# Residue replacements in an antibody against hydroxyisourate hydrolase

The target is hydroxyisourate hydrolase from Actinocorallia, possibly a single domain of it. Its binding site consists mainly of strands, with adjoining loops and a little helix.

Target sequence: MSLTLRVVDSVRGRPAAELPVRLDRYDGNTWQAVDEGVTGGAGELAFAVAEAGLYRARAAIGQYFTTKFPEIQIIFEFTPGDRVELQVTPAGYSACLVTP

Starting antibody Fv: VH: EVQLVESGGGLVQPGGSLRLSCAASGFNFLIGYMTWVRQAPGKGLEWIGYISLGWGDIYYASWAKSRSTISRDTSKNTVYLQMGSLRAEDMAVYYCARYVKSNDVRTDAWGQGTTVTVSS VL: AIRMTQSPSSFSASTGDRVTITCQASESINNYLSWYQQKPGKAPKLLIYYANRLRSGVPSRFSGSGSGTDFTLTISSLQPEDFATYYCAQDLSPATRSWVFGGGTKVEIK

Computed backbone of the complex, before any changes:
Amino acid sequence: MSLTLRVVDSVRGRPAAELPVRLDRYDGNTWQAVDEGVTGGAGELAFAVAEAGLYRARAAIGQYFTTKFPEIQIIFEFTPGDRVELQVTPAGYSACLVTP
Amino acid sequence: EVQLVESGGGLVQPGGSLRLSCAASGFNFLIGYMTWVRQAPGKGLEWIGYISLGWGDIYYASWAKSRSTISRDTSKNTVYLQMGSLRAEDMAVYYCARYVKSNDVRTDAWGQGTTVTVSS
Amino acid sequence: AIRMTQSPSSFSASTGDRVTITCQASESINNYLSWYQQKPGKAPKLLIYYANRLRSGVPSRFSGSGSGTDFTLTISSLQPEDFATYYCAQDLSPATRSWVFGGGTKVEIK
């Protein structure tokens, strides 16, 4: 029962560890803060979230790389069981929502 | 190893102020929350406020908001608590603590505390 | 502001007893509840987070349960080192913008 995010450092070909991420949920009017954390050694971060809805993940890649993209924001519709896959470099990123 | 060392306690006069420091080491000072908590003699724990190290947000307990300031100096890996208009009920041990969530695990670290005595 | 009500405030127990401590939040905090142990002269020590997850190194005789507003800490077989004061706390998070402790429960040797 969690929203899981996995981040890969595509420059070094390894998990992006200790990358700060903040999670928000849209309530129909404004973004409400849910939780925050850092990715672990496998590049993963799990938030104890069970509800489907519209979410925003804010990844502070400027704390991981020297980059012109100090923060990445990914907005996605979450259904329990989905996970976010993020690949990052100093010059860009890609994101996938992976469904069961 | 994560280490947090509080300092700046001691004897203060009623109506005076305090400025406490929490020197931190052993972790990335831009990650997690740093918090201040106090405990009066024989009493429970009382939260004062926190700072989100990654985003800079600062929040205070409602009782502390009007007379407390939390700040940091990133170059010294130090968080500060300033509190004015001190009274006898402010006599306490003051702790700083760090909270971080890494993956699905939440961890903390606490300093040893610094004692503030308000003269009467 | 959220208020945390903890009971009992103190009680006496013997080694080997099952101990139950309760904590009630004034409004739902989902599972954002932690339990702390504090011994005299020491800083608090995290035992349980997210209501029921044991911190690494905490003995399995400690367990937590509950969600929403009602939470319980259980010590299945009290050991001599478990005589301490226990606090519940609404977890620190950007959603709550606060860290609120219960009044504490002192567990004394009978």
């Amino acid at each position: 029962m969690s929203l899981t995010l996995r981040v890969v450092d595509s420059v070094r070909g390894r998990p992006a560890a200790e990358l700060p991420v903040r999670l928000d949920r849209y309530d129909g009017n404004t973004w409400q803060a849910v939780d925050e954390g850092v990715t672990g050694g496998a590049g993963e971060l799990a938030f104890a979230v069970a509800e489907a809805g519209l979410y925003r993940a804010r990844a502070a890649i400027g704390q991981y790389f020297t980059t012109k993209f100090p923060e990445i924001q990914i907005i996605f519709e979450f259904t329990p069981g989905d996970r976010v896959e993020l690949q990052v470099t100093p010059a860009g990123y890609s994101a996938c929502l992976v469904t069961p | 190893e994560v280490q947090l060392v509080e300092s700046g306690g001691g004897l203060v006069q009623p109506g005076g102020s305090l400025r406490l420091s929490c020197a931190a080491s052993g972790f990335n000072f831009l990650i997690g929350y740093m918090t201040w908590v106090r405990q009066a003699p024989g009493k429970g724990l009382e939260w004062i406020g926190y700072i989100s190290l990654g985003w800079g947000d600062i929040y205070y307990a409602s009782w502390a908001k009007s007379r407390s300031t939390i700040s940091r100096d990133t170059s010294k890996n130090t968080v500060y608590l300033q509190m004015g208009s001190l009274r006898a009920e402010d006599m306490a041990v003051y702790y700083c603590a760090r909270y971080v969530k890494s993956n699905d695990v939440r961890t903390d670290a606490w300093g040893q505390g610094t004692t503030v005595t308000v003269s009467s | 502001a959220i208020r945390m009500t903890q009971s009992p405030s103190s009680f006496s127990a013997s080694t080997g007893d099952r101990v139950t401590i309760t904590c009630q939040a004034s409004e739902s905090i989902n599972n954002y509840l932690s339990w702390y142990q504090q011994k005299p002269g020491k800083a608090p020590k995290l035992l349980i987070y997210y209501a029921n997850r044991l911190r690494s190194g905490v003995p399995s005789r400690f367990s937590g349960s509950g969600s929403g507003t009602d939470f319980t800490l259980t010590i299945s077989s009290l050991q001599p080192e478990d005589f301490a004061t226990y606090y519940c706390a609404q977890d620190l998070s950007p959603a709550t913008r606060s860290w609120v402790f219960g009044g504490g429960t002192k567990v004394e040797i009978k």

Numbering is sequential along each chain. Residues marked VH or VL belong to the antibody, and all others to the target. Every structure and binding effect here is computed, not measured. Each trial modifies the parent sequence, the best design so far.

## Trial 1

What does VH Ser52→Gly do in CDR-H2? It is predicted to diminish binding sharply. The serine hydrogen-bonds to target Arg22, whereas the variant has no reliable pose. Glycine removes the hydroxyl and may also loosen the loop.

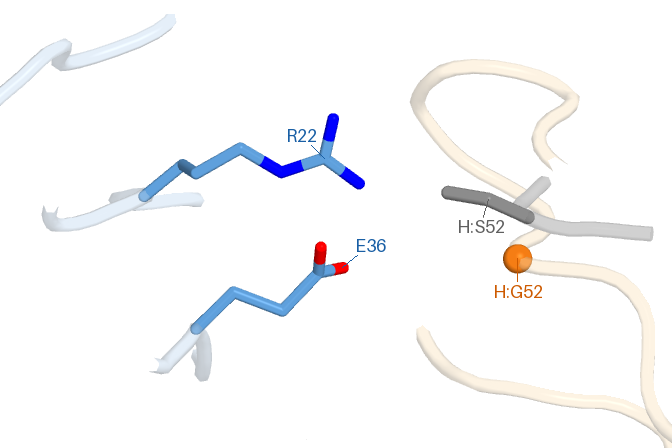
VH Ser52→Gly with target Arg22 and Glu36, showing the old side chain in gray, the new in orange and the target in blue. These views use one predicted model apiece and draw its polar contacts as dashes; the description keeps to bonds found in a majority of the models.

## Trial 2

How do VH Ser52→Tyr, VH Lys101→Asn and VL Ala95→Trp fare together? The variant is a far poorer predicted binder and cannot be placed confidently. In CDR-H3, the parent's lysine forms a salt bridge with target Asp35, hydrogen-bonds to the Val38 and Ala46 backbones and rests against Phe47. Asparagine lacks its charge and reach, but the added bulk at VH 52, or at VL 95 beside target Val34, could also be responsible.

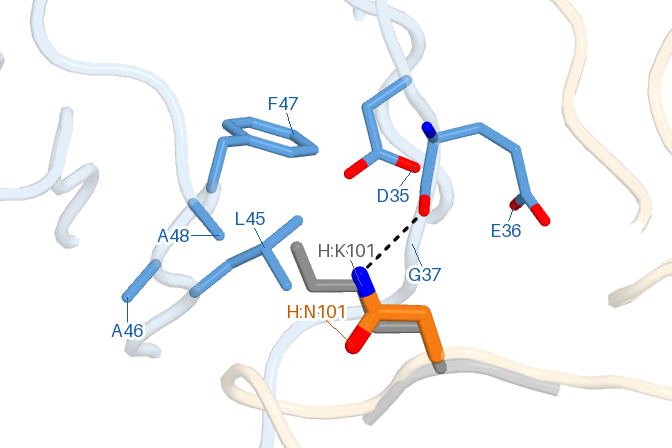
VH Lys101→Asn with target Asp35, Ala46 and Phe47.

## Trial 3

What follows from VH Lys101→Val with VH Ser102→Thr? The pair is predicted to be strongly deleterious. No dependable pose emerges. The serine only grazes target Val38 to Gly40, so losing the lysine's salt bridge is the likelier, though unproven, cause.

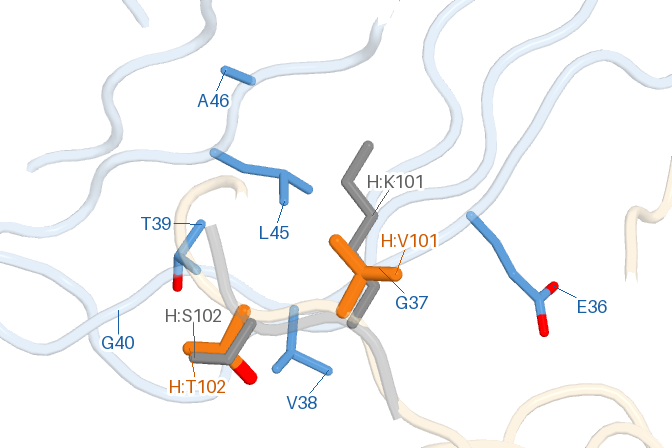
VH Lys101→Val and VH Ser102→Thr with target Gly37, Val38 and Thr39.

## Trial 4

What is the effect of VH Asp104→Asn in CDR-H3? It is predicted to diminish binding, leaving the pose uncertain. The replacement removes a charge while preserving size. The aspartate scarcely reaches target Ala46, so its contacts do not explain the loss.

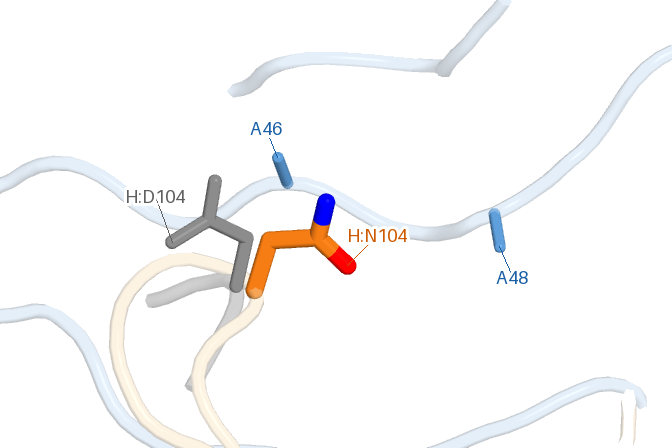
VH Asp104→Asn with target Ala46 and Ala48.

## Trial 5

How does the design respond to VH Tyr33→Ala, VH Asp57→Asn and VL Ala95→Lys? It becomes a much poorer predicted binder, without a trustworthy pose. In the parent, these positions supply packing on target Glu36, a salt bridge to Arg22 and packing on Val34, respectively. Their contributions cannot be separated here.

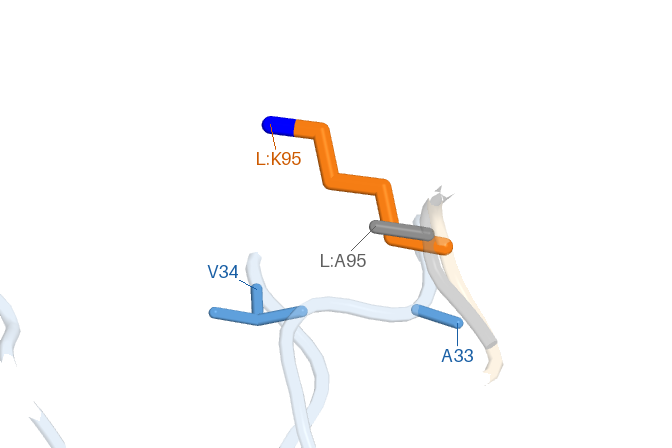
VL Ala95→Lys with target Ala33 and Val34.

## Trial 6

What happens with VH Tyr33→Asp, VH Val100→Asp and VL Tyr32→Trp? They are predicted to diminish binding greatly, and the model settles on no arrangement. VH Tyr33 lies against target Glu36, VH Val100 brushes Val38, and VL Tyr32 skims Val34, Asp35 and Ala48. New carboxylates may be repelled by this acidic strand, though the larger VL ring could also interfere.

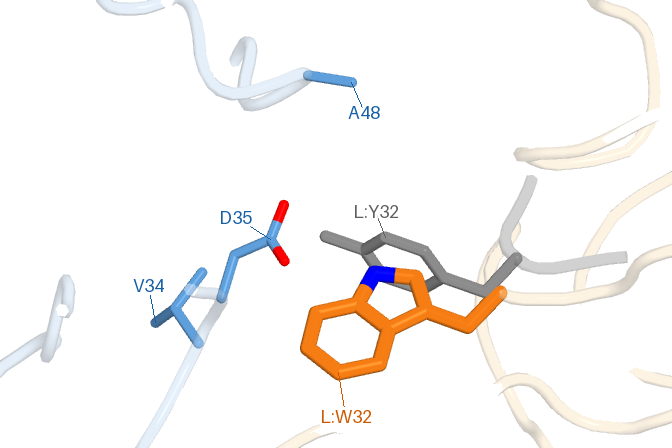
VL Tyr32→Trp with target Val34, Asp35 and Ala48.

## Trial 7

What does VH Gly54→His do in CDR-H2? It is predicted to boost binding greatly and enters the parent sequence. Glycine offers just a backbone hydrogen bond to target Gln63, while histidine packs against Ala60 and Gln63, probably filling unused space. VH Ser52 loses its bond to target Arg22, so that bond alone seems not to explain trial 1.

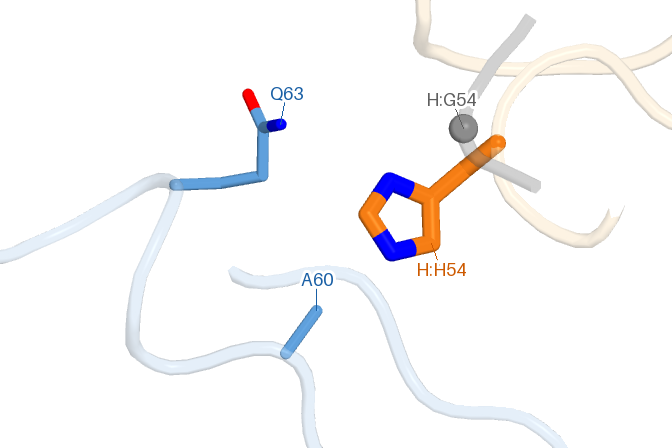
VH Gly54→His with target Ala60 and Gln63.

## Trial 8

How do VH His54→Tyr and VH Asp57→Thr compare with the parent? The pair is predicted to be neutral and is not kept. Tyrosine preserves the packing on target Ala60 and Gln63, and threonine turns the Arg22 salt bridge into a hydrogen bond. VH Trp55 gains contact with target Glu71, while VH Asn103 leaves Val38 and Glu44, so gains and losses may cancel.

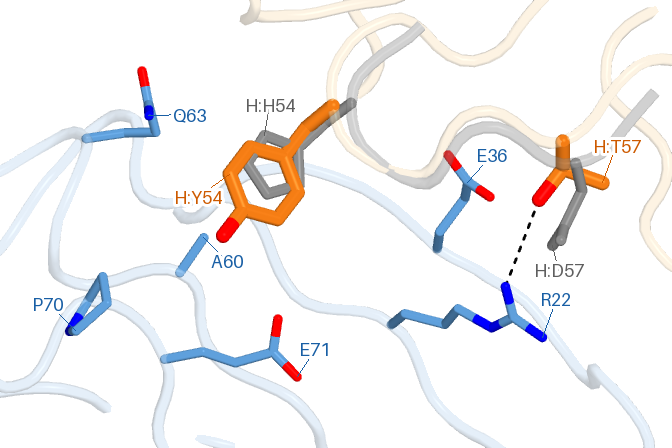
VH His54→Tyr and VH Asp57→Thr with target Arg22, Glu36, Ala60 and Gln63.

## Trial 9

What comes of VH Lys101→Ile with VL Tyr50→Met? The result is a far poorer predicted binder whose position is unresolved. Isoleucine cannot pair with target Asp35, and the VL tyrosine only brushes Ala48. Suspicion again falls on losing the lysine, although it is not replaced alone.

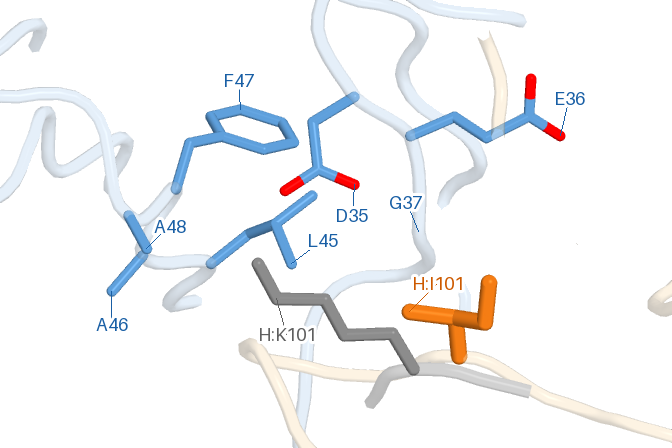
VH Lys101→Ile with target Asp35, Ala46 and Phe47.

## Trial 10

What do VH Ile31→Asp and VH Ser102→Pro do together? They are predicted to be highly deleterious, yielding no credible pose. The CDR-H1 isoleucine packs on target Val38, a nonpolar partner ill suited to aspartate. Proline replaces a marginal contact but may distort CDR-H3, so either replacement could be responsible.

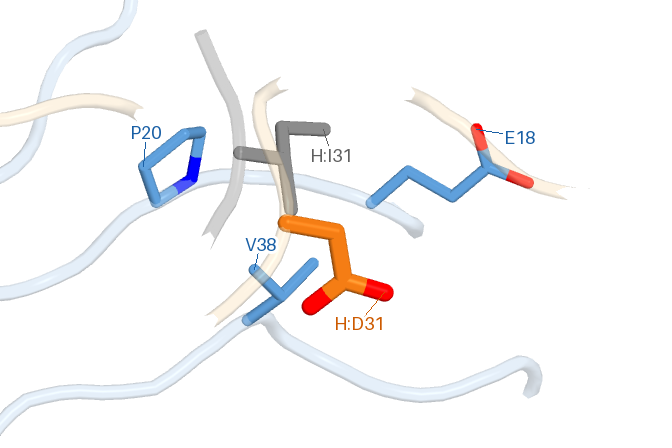
VH Ile31→Asp with target Glu18, Pro20 and Val38.

## Trial 11

How do VH Ile31→Val, VH His54→Tyr and VH Trp55→Phe perform? They are predicted to be beneficial, and all three join the parent sequence. VH 31 moves from target Val38 to Pro20, while VH Val100 and VH Ser102 take up packing on Val38. The tyrosine retains target Ala60 and Gln63 and adds packing and a hydrogen bond with Glu71. Phenylalanine gives up Ala60 but still covers Pro20 to Arg22, Glu36 and Arg58. The two rings may fit together better, but no replacement can be credited individually.

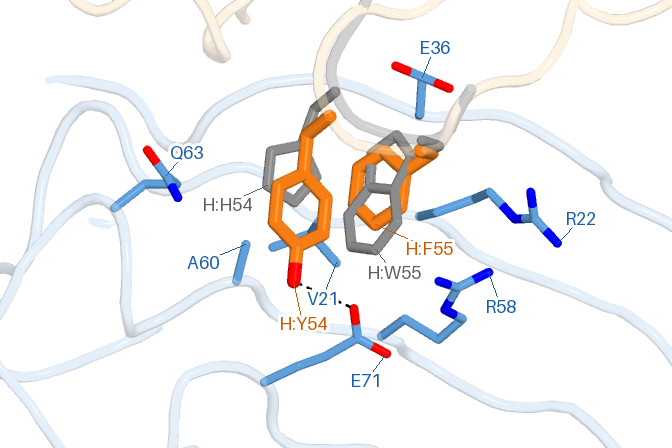
VH Trp55→Phe and VH His54→Tyr with target Arg22, Arg58, Gln63 and Glu71.

## Trial 12

What results from VH Phe55→Met, VH Val100→Ile and VH Asp104→Asn? The set is predicted to diminish binding severely, and the pose becomes unreliable. Methionine lacks the flat face that covers target Pro20 to Arg22, and isoleucine adds bulk beside Val38. The asparagine, replacing a residue that grazes target Gly40 and Gly41, is also suspect given trial 4.

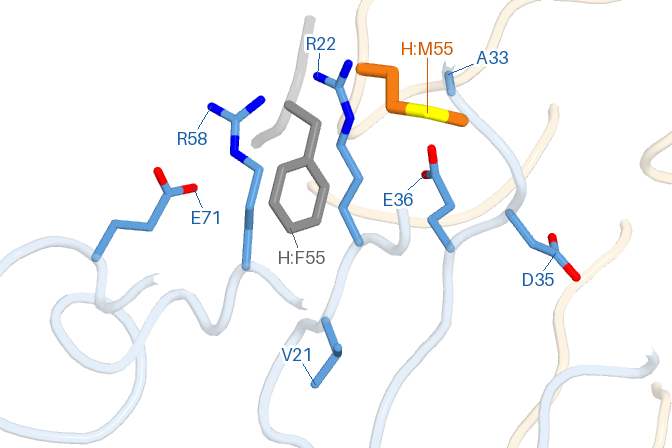
VH Phe55→Met with target Val21, Arg22 and Arg58.

## Trial 13

What does VL Tyr32→Ile do in CDR-L1? It makes a poorer predicted binder. The tyrosine only skims target Ala48, and isoleucine makes no lasting contact. However, VL Arg97 loses its hydrogen bond to the target Ala33 backbone and VH Ser102 leaves Val38, suggesting that the ring supports neighboring loops.

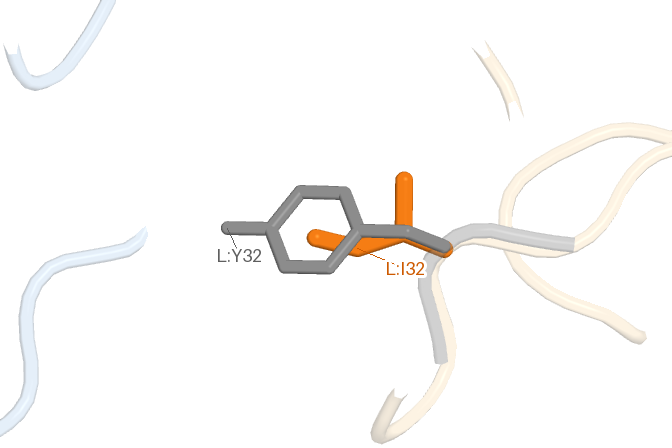
VL Tyr32→Ile, with the old binder laid onto the new pose and no target residue close enough to draw.

## Trial 14

How do VH Tyr54→Ser and VH Val100→Ile fare? They are predicted to be deleterious. The pose shifts: serine touches target Pro20 and bonds to Gln63 through the backbone, but the ring's contacts with Ala60 and Glu71 disappear, as does the bond from VH Asn28 to target Gln63. Isoleucine still packs on target Val38, making the missing ring the more plausible cause.

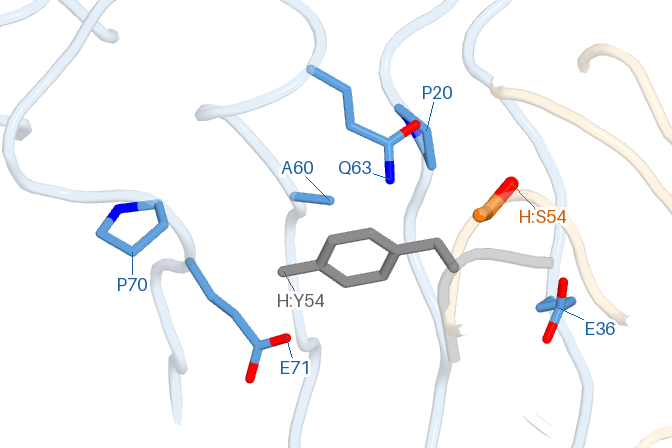
VH Tyr54→Ser with target Pro20, Ala60, Gln63 and Glu71.

## Trial 15

What is the effect of VH Tyr33→Ser with VH Asp57→Thr? The pair is predicted to boost binding and is kept. Serine gives up the tyrosine's packing on target Glu36. The aspartate pairs with target Arg22 but sits near the like-charged Glu36, whereas threonine hydrogen-bonds to both. Relieved repulsion may help, but threonine is part of the neutral pair in trial 8, so serine or the changed surroundings may matter too.

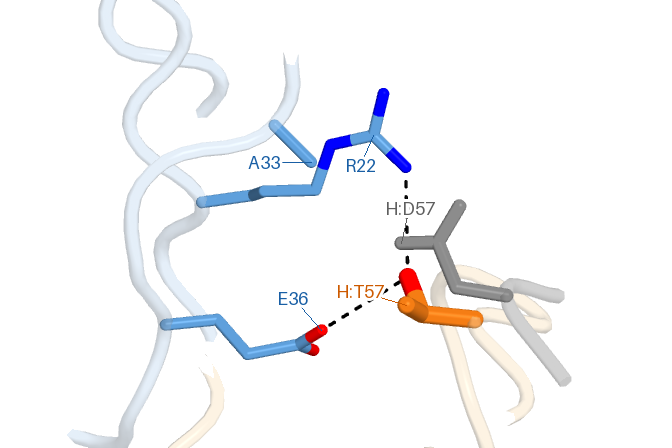
VH Asp57→Thr with target Arg22, Ala33 and Glu36.

## What the target wants

The best design, from trial 15, is a far better predicted binder than the start and has a confidently modelled interface. It carries VH Ile31→Val, Tyr33→Ser, Gly54→Tyr, Trp55→Phe and Asp57→Thr, with VL unchanged.

Final sequence: VH: EVQLVESGGGLVQPGGSLRLSCAASGFNFLVGSMTWVRQAPGKGLEWIGYISLYFGTIYYASWAKSRSTISRDTSKNTVYLQMGSLRAEDMAVYYCARYVKSNDVRTDAWGQGTTVTVSS VL: AIRMTQSPSSFSASTGDRVTITCQASESINNYLSWYQQKPGKAPKLLIYYANRLRSGVPSRFSGSGSGTDFTLTISSLQPEDFATYYCAQDLSPATRSWVFGGGTKVEIK

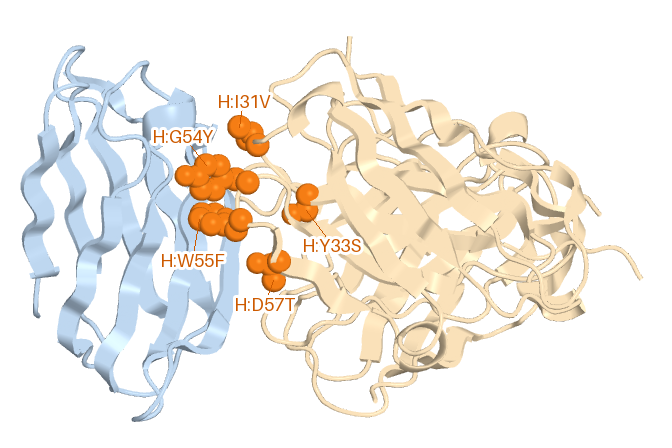
The final complex, with the target pale blue, the binder pale orange and side chains that differ from the start as orange spheres.

The predictions favor a ring at VH 54 against target Ala60 and Gln63, the clearest single gain, with tyrosine also reaching Glu71. They favor another aromatic at VH 55 over target Pro20 to Arg22, and a nonpolar VH 31 near Pro20. Small hydroxyl side chains at VH 52 and VH 57 suit the charged patch of target Arg22 and Glu36, while VH 33 can be small. VH Lys101 appears to anchor CDR-H3 at target Asp35 and Val38.

The predictions also favor keeping VH Asp104 and VL Tyr32, whose light initial contacts understate their apparent value. They argue against glycine at VH 52 and, less certainly because the evidence comes from combined replacements, against an uncharged VH 101, a small VH 54, or new acidic residues facing target Asp35 to Val38.